# Editing a nanobody against a Champsocephalus pyrin domain-containing protein

The target is a pyrin domain-containing protein from Champsocephalus.

Target sequence: MVDKLLLGTLEDLDKGDFGTFKGFLSQENLDGVKPIAVSKLEDASRGQTVTRMTRSYGGEMAVEVAVKILKEMSNMKAAEKLTKKYAGAVDVS

Starting nanobody, numbered sequentially rather than by an antibody scheme: QVQLVESGGALVQPGGSLRLSCAASGFTYIIYLMRWYRQAPGKEREWVAGMISVVEKTSYEDSVKGRFTISRDDARNTVYLQMNSLKPEDTAVYYCNVRSLSEYWGQGTQVTVSS

A model of the two together, with the target as the first chain:
């Protein structure tokens, strides 16, 4: 389930990194990513943020966006962890 | 504005090889799922191969496994299908399919495997 994977990823981020992650979600110049309005993110919990991502992008694209943001944050451990868990869960067909 | 253009379809002898290309243009957002389908005359369109970009996971329909390879060129926003050991039953129109915020289809390219 994509929602559980994303929630686990955001729950592993400390408060500062979670704030940075939300900042990237609202960034208009992040290549290939549709920004989410700041007003929808500024007080959002980790769970609410997952919901807004999946509503904006759909489940599979939300994972792609999350990995891209984690890499932009130089959090390669979190990016690789999410990538590996998603590979075990995704259906390509 | 969004466009998928397949190319590389041709007439080829059994046992031969062919490389199909699908050039994607006009996309603003990430393309995360890329697939090839084919449709033989009088048959339903069938899935052939797919890949998910972030994990580079690929999967194939059983009859093409080991003979076909899906890949992409990140720099050119292009998806490929390398087709080896071609058989007459591979004769079909091949369609590129991608998912971004929506699902998109190309117009198809004809592959004919015949003596």
């Amino acid at each position: 389930m994509v929602d559980k994977l994303l929630l686990g990823t955001l729950e592993d981020l400390d408060k500062g990194d979670f704030g940075t992650f939300k900042g990237f979600l609202s960034q208009e110049n992040l290549d290939g990513v549709k920004p989410i309005a700041v007003s929808k993110l500024e007080d959002a919990s980790r769970g609410q943020t997952v919901t807004r991502m999946t509503r904006s992008y759909g489940g599979e694209m939300a994972v792609e966006v999350a990995v891209k943001i984690l890499k932009e944050m130089s959090n390669m451990k979190a990016a690789e962890k999410l990538t590996k868990k998603y590979a075990g869960a995704v259906d390509v067909s | 504005q969004v466009q998928l253009v397949e190319s590389g379809g041709a007439l080829v002898q059994p046992g031969g090889s062919l490389r199909l290309s699908c050039a994607a243009s006009g996309f603003t957002y990430i393309i995360y799922l890329m697939r090839w389908y084919r449709q033989a005359p009088g048959k339903e369109r069938e899935w052939v191969a797919g890949m998910i970009s972030v994990v580079e996971k690929t999967s194939y329909e059983d009859s093409v496994k080991g003979r076909f390879t899906i890949s992409r060129d990140d720099a050119r926003n292009t998806v490929y299908l390398q087709m080896n050991s071609l058989k007459p039953e591979d004769t079909a129109v091949y369609y590129c399919n991608v998912r971004s915020l929506s699902e998109y289809w190309g117009q198809g390219t004809q592959v004919t495997v015949s003596s």

All structures and effects on binding here are computed, so treat them as presumably reasonable guesses and not as measurements.

## Step 1: S100G

After S100G, the interface is predicted to be less stable. In the binder's CDR3, serine only grazes target M61, and so does glycine. New contacts appear elsewhere, including binder I52 with target Y86 and binder L101 with target K34, so the contacts do not explain the loss. The starting design remains the running best.

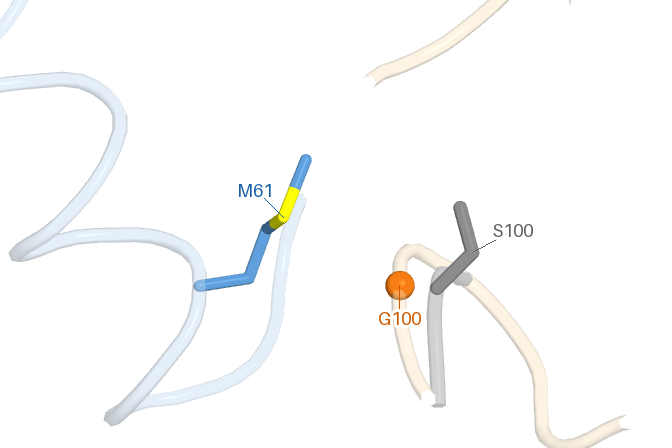
S100G beside target M61, with the old side chain in gray, the new residue in orange and the target in blue. These views use one predicted model apiece and draw its polar contacts as dashes; the discussion ignores those that don't recur across predictions.

## Step 2: I30N+M51F

With I30N+M51F, the binder is expected to hold the target far less firmly, and no reliable pose emerges. In CDR1, I30 makes a backbone-to-backbone hydrogen bond with target G32 and packs against G32 and E64, while M51 in CDR2 hardly reaches target V92. Either the polar asparagine or the bulky phenylalanine could be responsible.

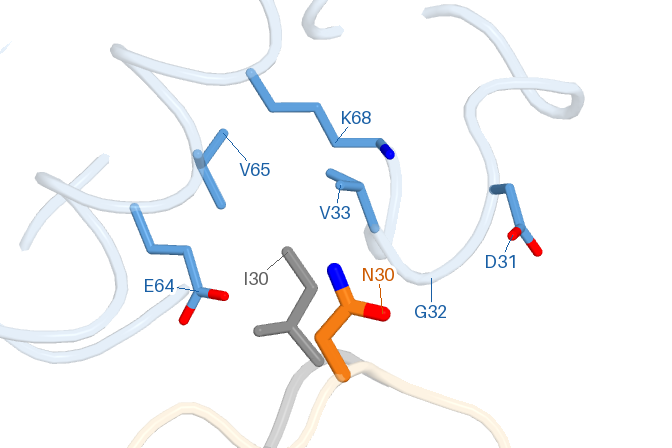
I30N with target D31, G32, V33, E64, V65 and K68.

## Step 3: Y29V

Y29V brings a large predicted loss in complex formation. The CDR1 tyrosine lies along the target loop of G32, V33 and K34, and the valine variant cannot be placed with confidence. A short, branched side chain probably cannot cover the stretch of loop that the ring does.

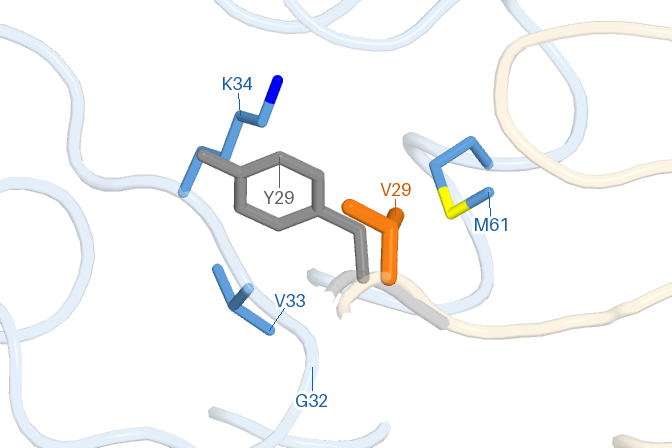
Y29V with target G32, V33, K34 and M61.

## Step 4: V55F

V55F seems to hurt predicted binding badly. This CDR2 valine nestles against target T83, Y86 and A87, at the end of a helix. Phenylalanine is also hydrophobic but yields no trustworthy pose, which suggests there is too little room for its ring.

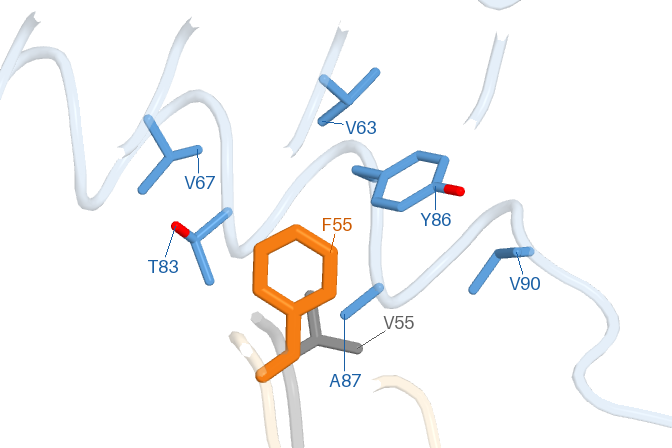
V55F with target V63, V67, T83, Y86, A87 and V90.

## Step 5: Y29T

The modelled interface is less stable after Y29T. Threonine only brushes target G32 and M61, giving up the tyrosine's packing along G32, V33 and K34. It costs less than valine does, but both results point to a need for reach at this CDR1 position.

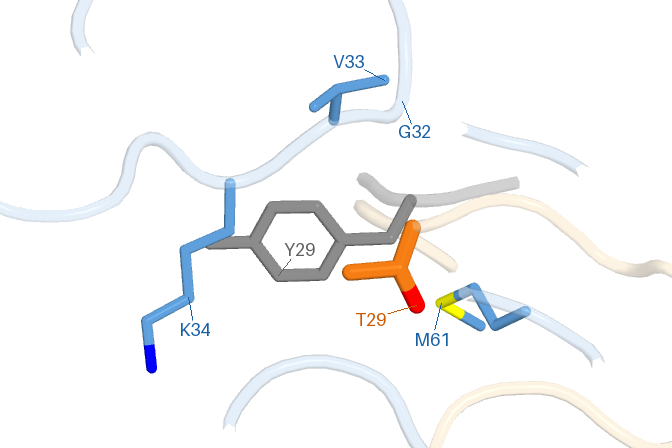
Y29T with target G32, V33, K34 and M61.

## Step 6: I30V

With I30V, the binder is predicted to grip less firmly. The backbone hydrogen bond to target G32 survives, but the side chain, now a carbon smaller, rests on target M61 instead of G32 and E64. That bond alone is apparently not all this position contributes.

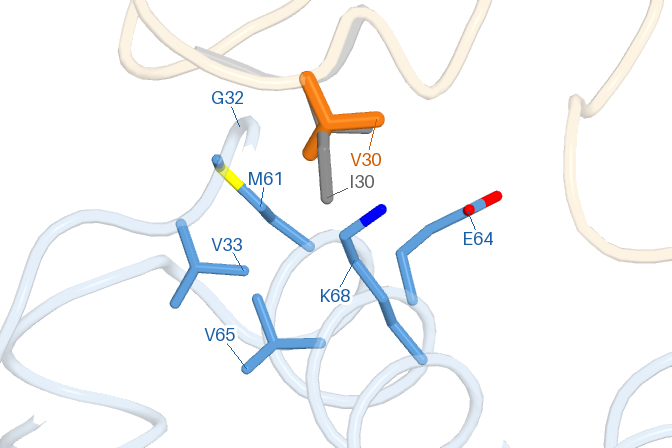
I30V with target G32, V33, M61, E64, V65 and K68.

## Step 7: S59G

For complex formation, S59G is a computed gain. The CDR2 serine sits against target V92. Glycine scarcely touches that valine, but the binder's framework W47 now packs against it. Removing the small polar side chain plausibly lets the target's tail settle onto the tryptophan, a better hydrophobic partner. S59G becomes the running best.

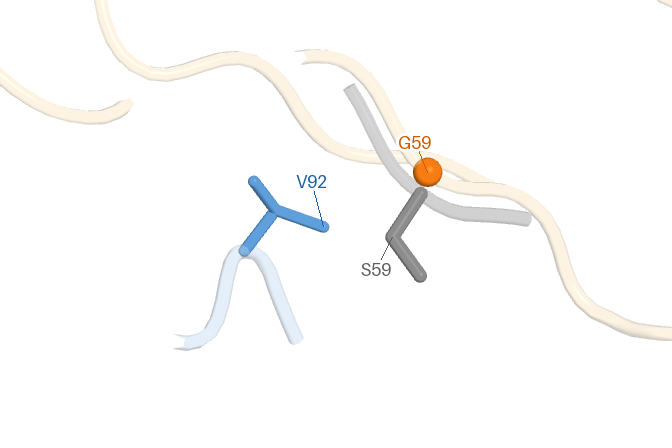
S59G beside target V92.

## Step 8: I30M

I30M seems not to matter for predicted binding. Methionine keeps the backbone bond to target G32 and shifts its packing from G32 to M61 and V65, while binder V54 loses contact with target Y86. The changes may simply cancel, and the edit is not carried forward.

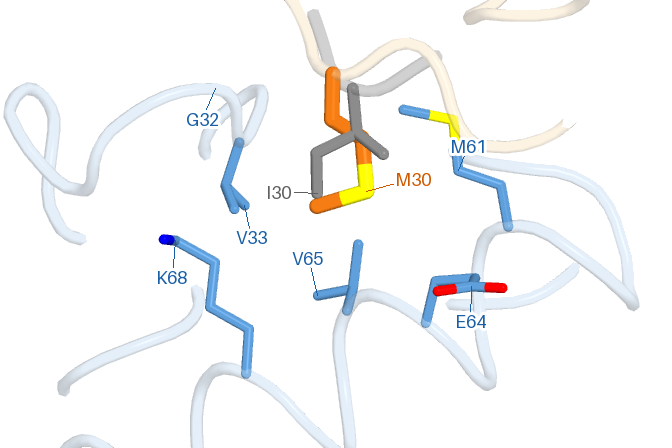
I30M with target G32, V33, M61, E64, V65 and K68.

## Step 9: V55N+T58N

After V55N+T58N, the interface is expected to be far less stable, with no dependable pose. Of these CDR2 residues, V55 packs against target T83 and A87, whereas T58 only skims target V92. A polar amide in the valine's hydrophobic spot is a reasonable suspect, but the edits cannot be separated.

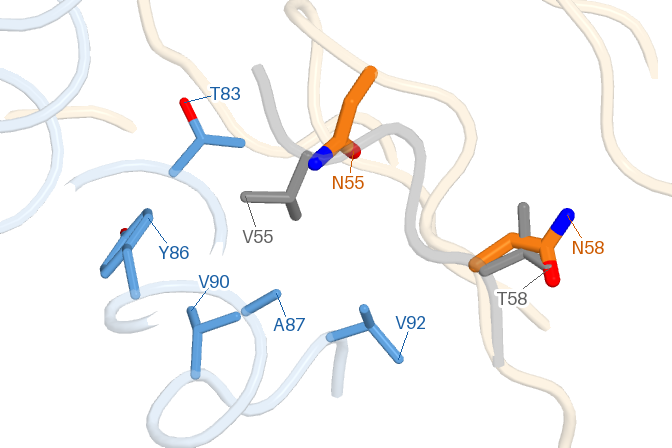
V55N+T58N overlaid on the earlier design's pose, with target T83, Y86, A87, V90 and V92.

## Step 10: L33M+K57L

With L33M+K57L, the predicted hold is much weaker and the binder's placement is uncertain. Beforehand, L33 in CDR1 and K57 in CDR2 both press on target V92, and the lysine hydrogen-bonds to the target backbone at A87 and V90. Leucine's side chain cannot make those bonds, though the methionine may share the blame.

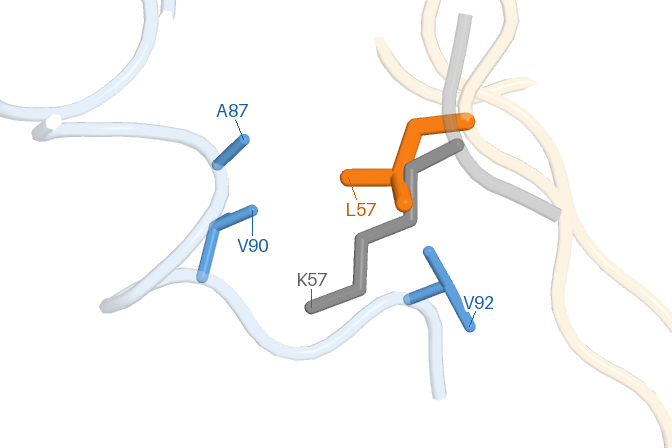
K57L overlaid on the earlier design's pose, with target A87, V90 and V92.

## Step 11: G59L

The computed consequence of G59L is a large loss in complex formation. Leucine packs against target V92, which glycine hardly reaches, but binder K57 loses its own contact with that valine. Glycine outperforms both serine and leucine here, so a side chain probably gets in the way of better partners.

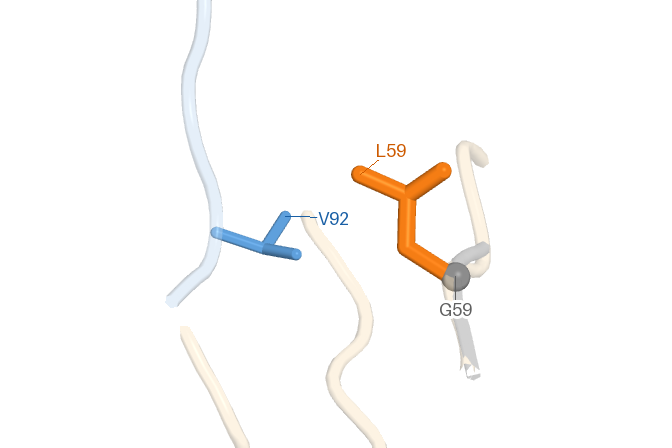
G59L beside target V92.

## Step 12: I30V

I30V, now on the S59G background, again seems to hurt predicted binding. Valine keeps the backbone bond but trades packing on target G32 for M61, and binder L33 comes away from target V92. The preference for isoleucine over valine thus holds in both backgrounds.

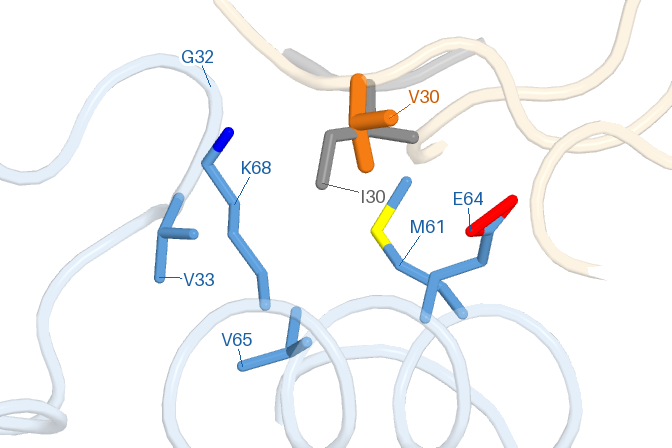
I30V with target G32, V33, M61, E64, V65 and K68.

## Step 13: V55L+G59S

The modelled interface is far less stable after V55L+G59S. Leucine keeps target T83 and A87 and adds Y86. The restored serine touches target V92, while binder W47 and K57 both lose it. Undoing S59G likely explains part of the drop, and its size hints that leucine also fits poorly despite the added contact.

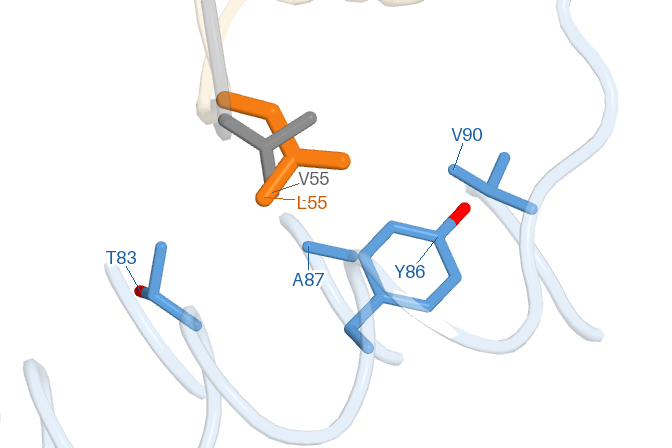
V55L with target T83, Y86, A87 and V90.

## Step 14: S53K

With S53K, the binder is predicted to hold the target more firmly. The CDR2 serine hydrogen-bonds to target E64, whereas lysine only just reaches it, so direct contacts do not explain the gain. Longer-range attraction between the positive lysine and the glutamate is one possibility. The running best is now S53K+S59G.

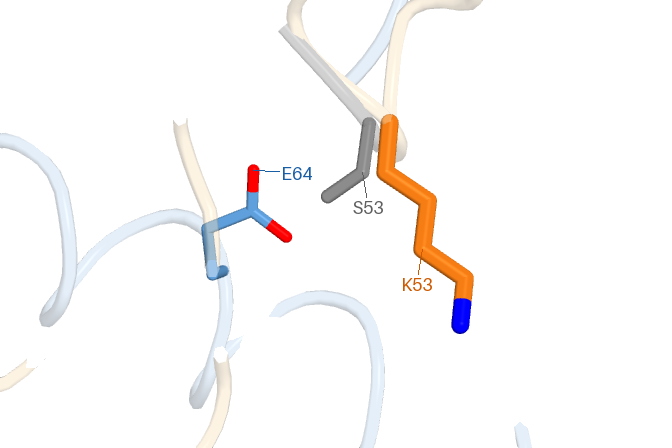
S53K beside target E64.

## Step 15: I30M+G59S

I30M+G59S gives a predicted loss in complex formation. Methionine keeps the backbone bond and target E64, exchanging packing on G32 for M61 and V65. Serine returns to target V92, and binder W47 again loses it. Since I30M alone is neutral in step 8, G59S is the likelier cause.

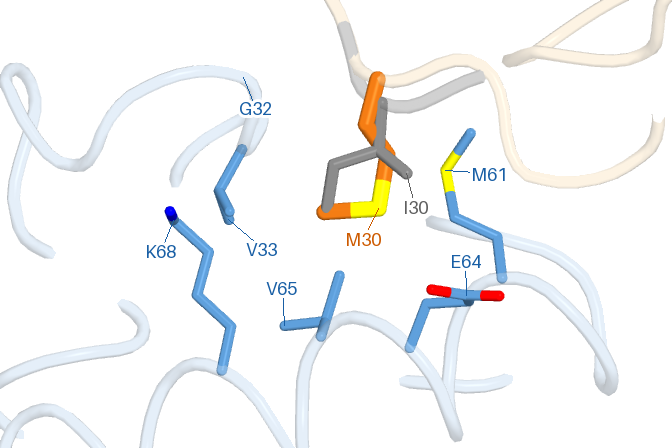
I30M with target G32, V33, M61, E64, V65 and K68.

## Step 16: I30F

I30F appears to hurt modelled binding severely. The ring retains isoleucine's contacts and adds target V33, M61, V65 and K68. Elsewhere, binder L101 gains target K34 and binder L33 loses target V92. Touching more of the target need not mean fitting better, and the ring may wedge the binder out of position.

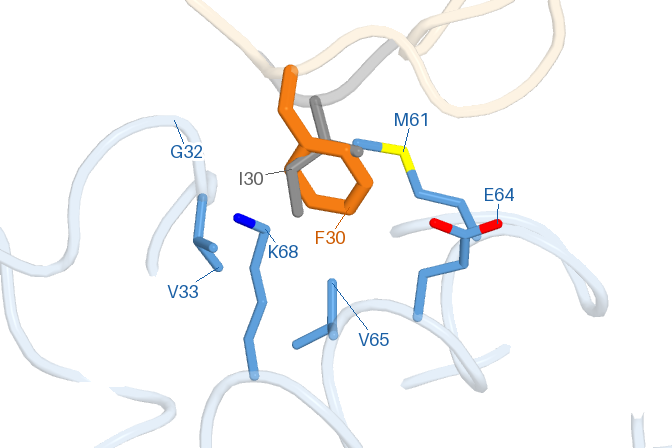
I30F with target G32, V33, M61, E64, V65 and K68.

## Step 17: I52L

After I52L, the interface is computed to be less stable. Either side chain at this CDR2 position meets target V90 and V92, but with leucine, binder V54 loses target Y86 while binder I30 picks up target M61. Moving the branch point may subtly shift the neighboring packing.

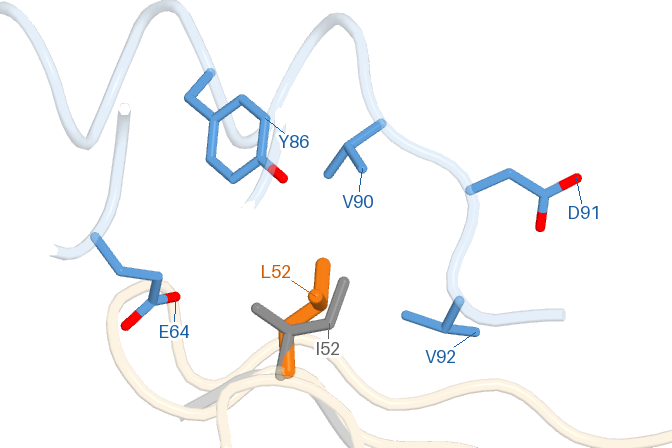
I52L with target E64, Y86, V90, D91 and V92.

## Step 18: E56G+L101F

With E56G+L101F, the binder is expected to grip more firmly. In CDR3, phenylalanine keeps leucine's contacts with target Y57 and M61 and also reaches target K34. CDR2 position 56 has no lasting target contact before or after. The broader ring is a tempting explanation, but losing a negative charge or freeing the loop could also contribute. Both edits join the running best.

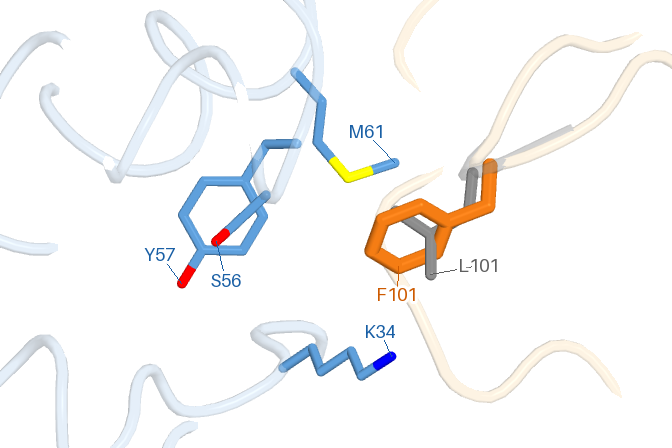
L101F with target K34, S56, Y57 and M61.

## Step 19: I30F

On this background too, I30F means a large predicted loss in complex formation. Isoleucine bonds through its backbone to target G32 and fits against G32, E64 and V65, while the phenylalanine variant has no convincing pose. The ring again seems too bulky for the space between the target's loop and helix.

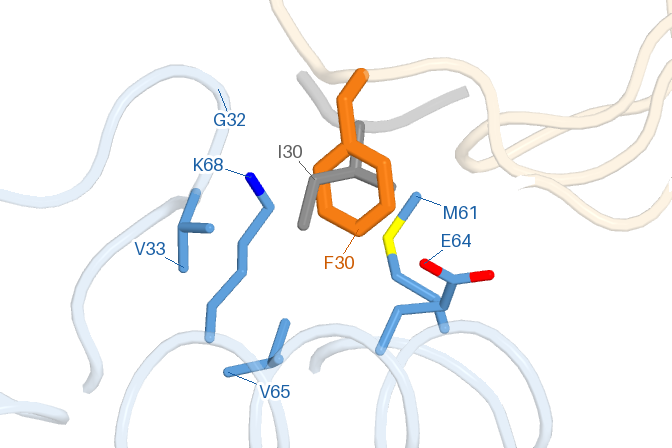
I30F with target G32, V33, M61, E64, V65 and K68.

## The resulting design and what the target wants

The best design overall is S53K+E56G+S59G+L101F, which has a confidently modelled interface and is predicted to bind far better than the start.

Final sequence: QVQLVESGGALVQPGGSLRLSCAASGFTYIIYLMRWYRQAPGKEREWVAGMIKVVGKTGYEDSVKGRFTISRDDARNTVYLQMNSLKPEDTAVYYCNVRSFSEYWGQGTQVTVSS

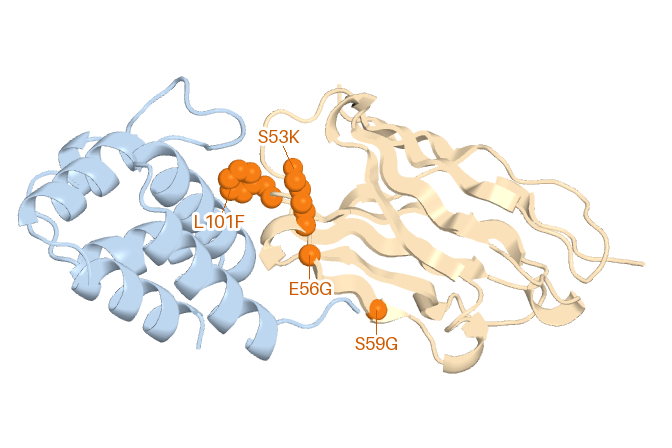
The whole final complex, with the target in pale blue, the binder in pale orange and the side chains that differ from the start as orange spheres.

Along the target's G32 to K34 loop and the adjacent helix, the predictions favor tyrosine at binder position 29 over short side chains. Position 30 suits a medium-sized hydrophobic residue: isoleucine works, methionine is tolerated, valine falls short and phenylalanine is best avoided. Binder Y32 covers target E60, M61 and E64, and binder V54 covers target E64, V67 and Y86, though neither is tested by an edit. Lysine is favored over serine at binder position 53, near target E64. Binder F101 spans target K34, Y57 and M61, with a benefit seen only together with E56G.

Toward the target's C-terminus, the predictions favor a compact valine at binder position 55 and isoleucine over leucine at 52. Binder L33, W47, I52 and K57 gather around target V92, and glycine at 59 appears to leave them room. Binder K57 and R35 supply hydrogen bonds to the target's backbone and look worth keeping, although neither is tested alone. The things to avoid on this side are a larger or polar residue at 55, where only phenylalanine is tried in isolation, and a side chain at 59, even one that touches the target.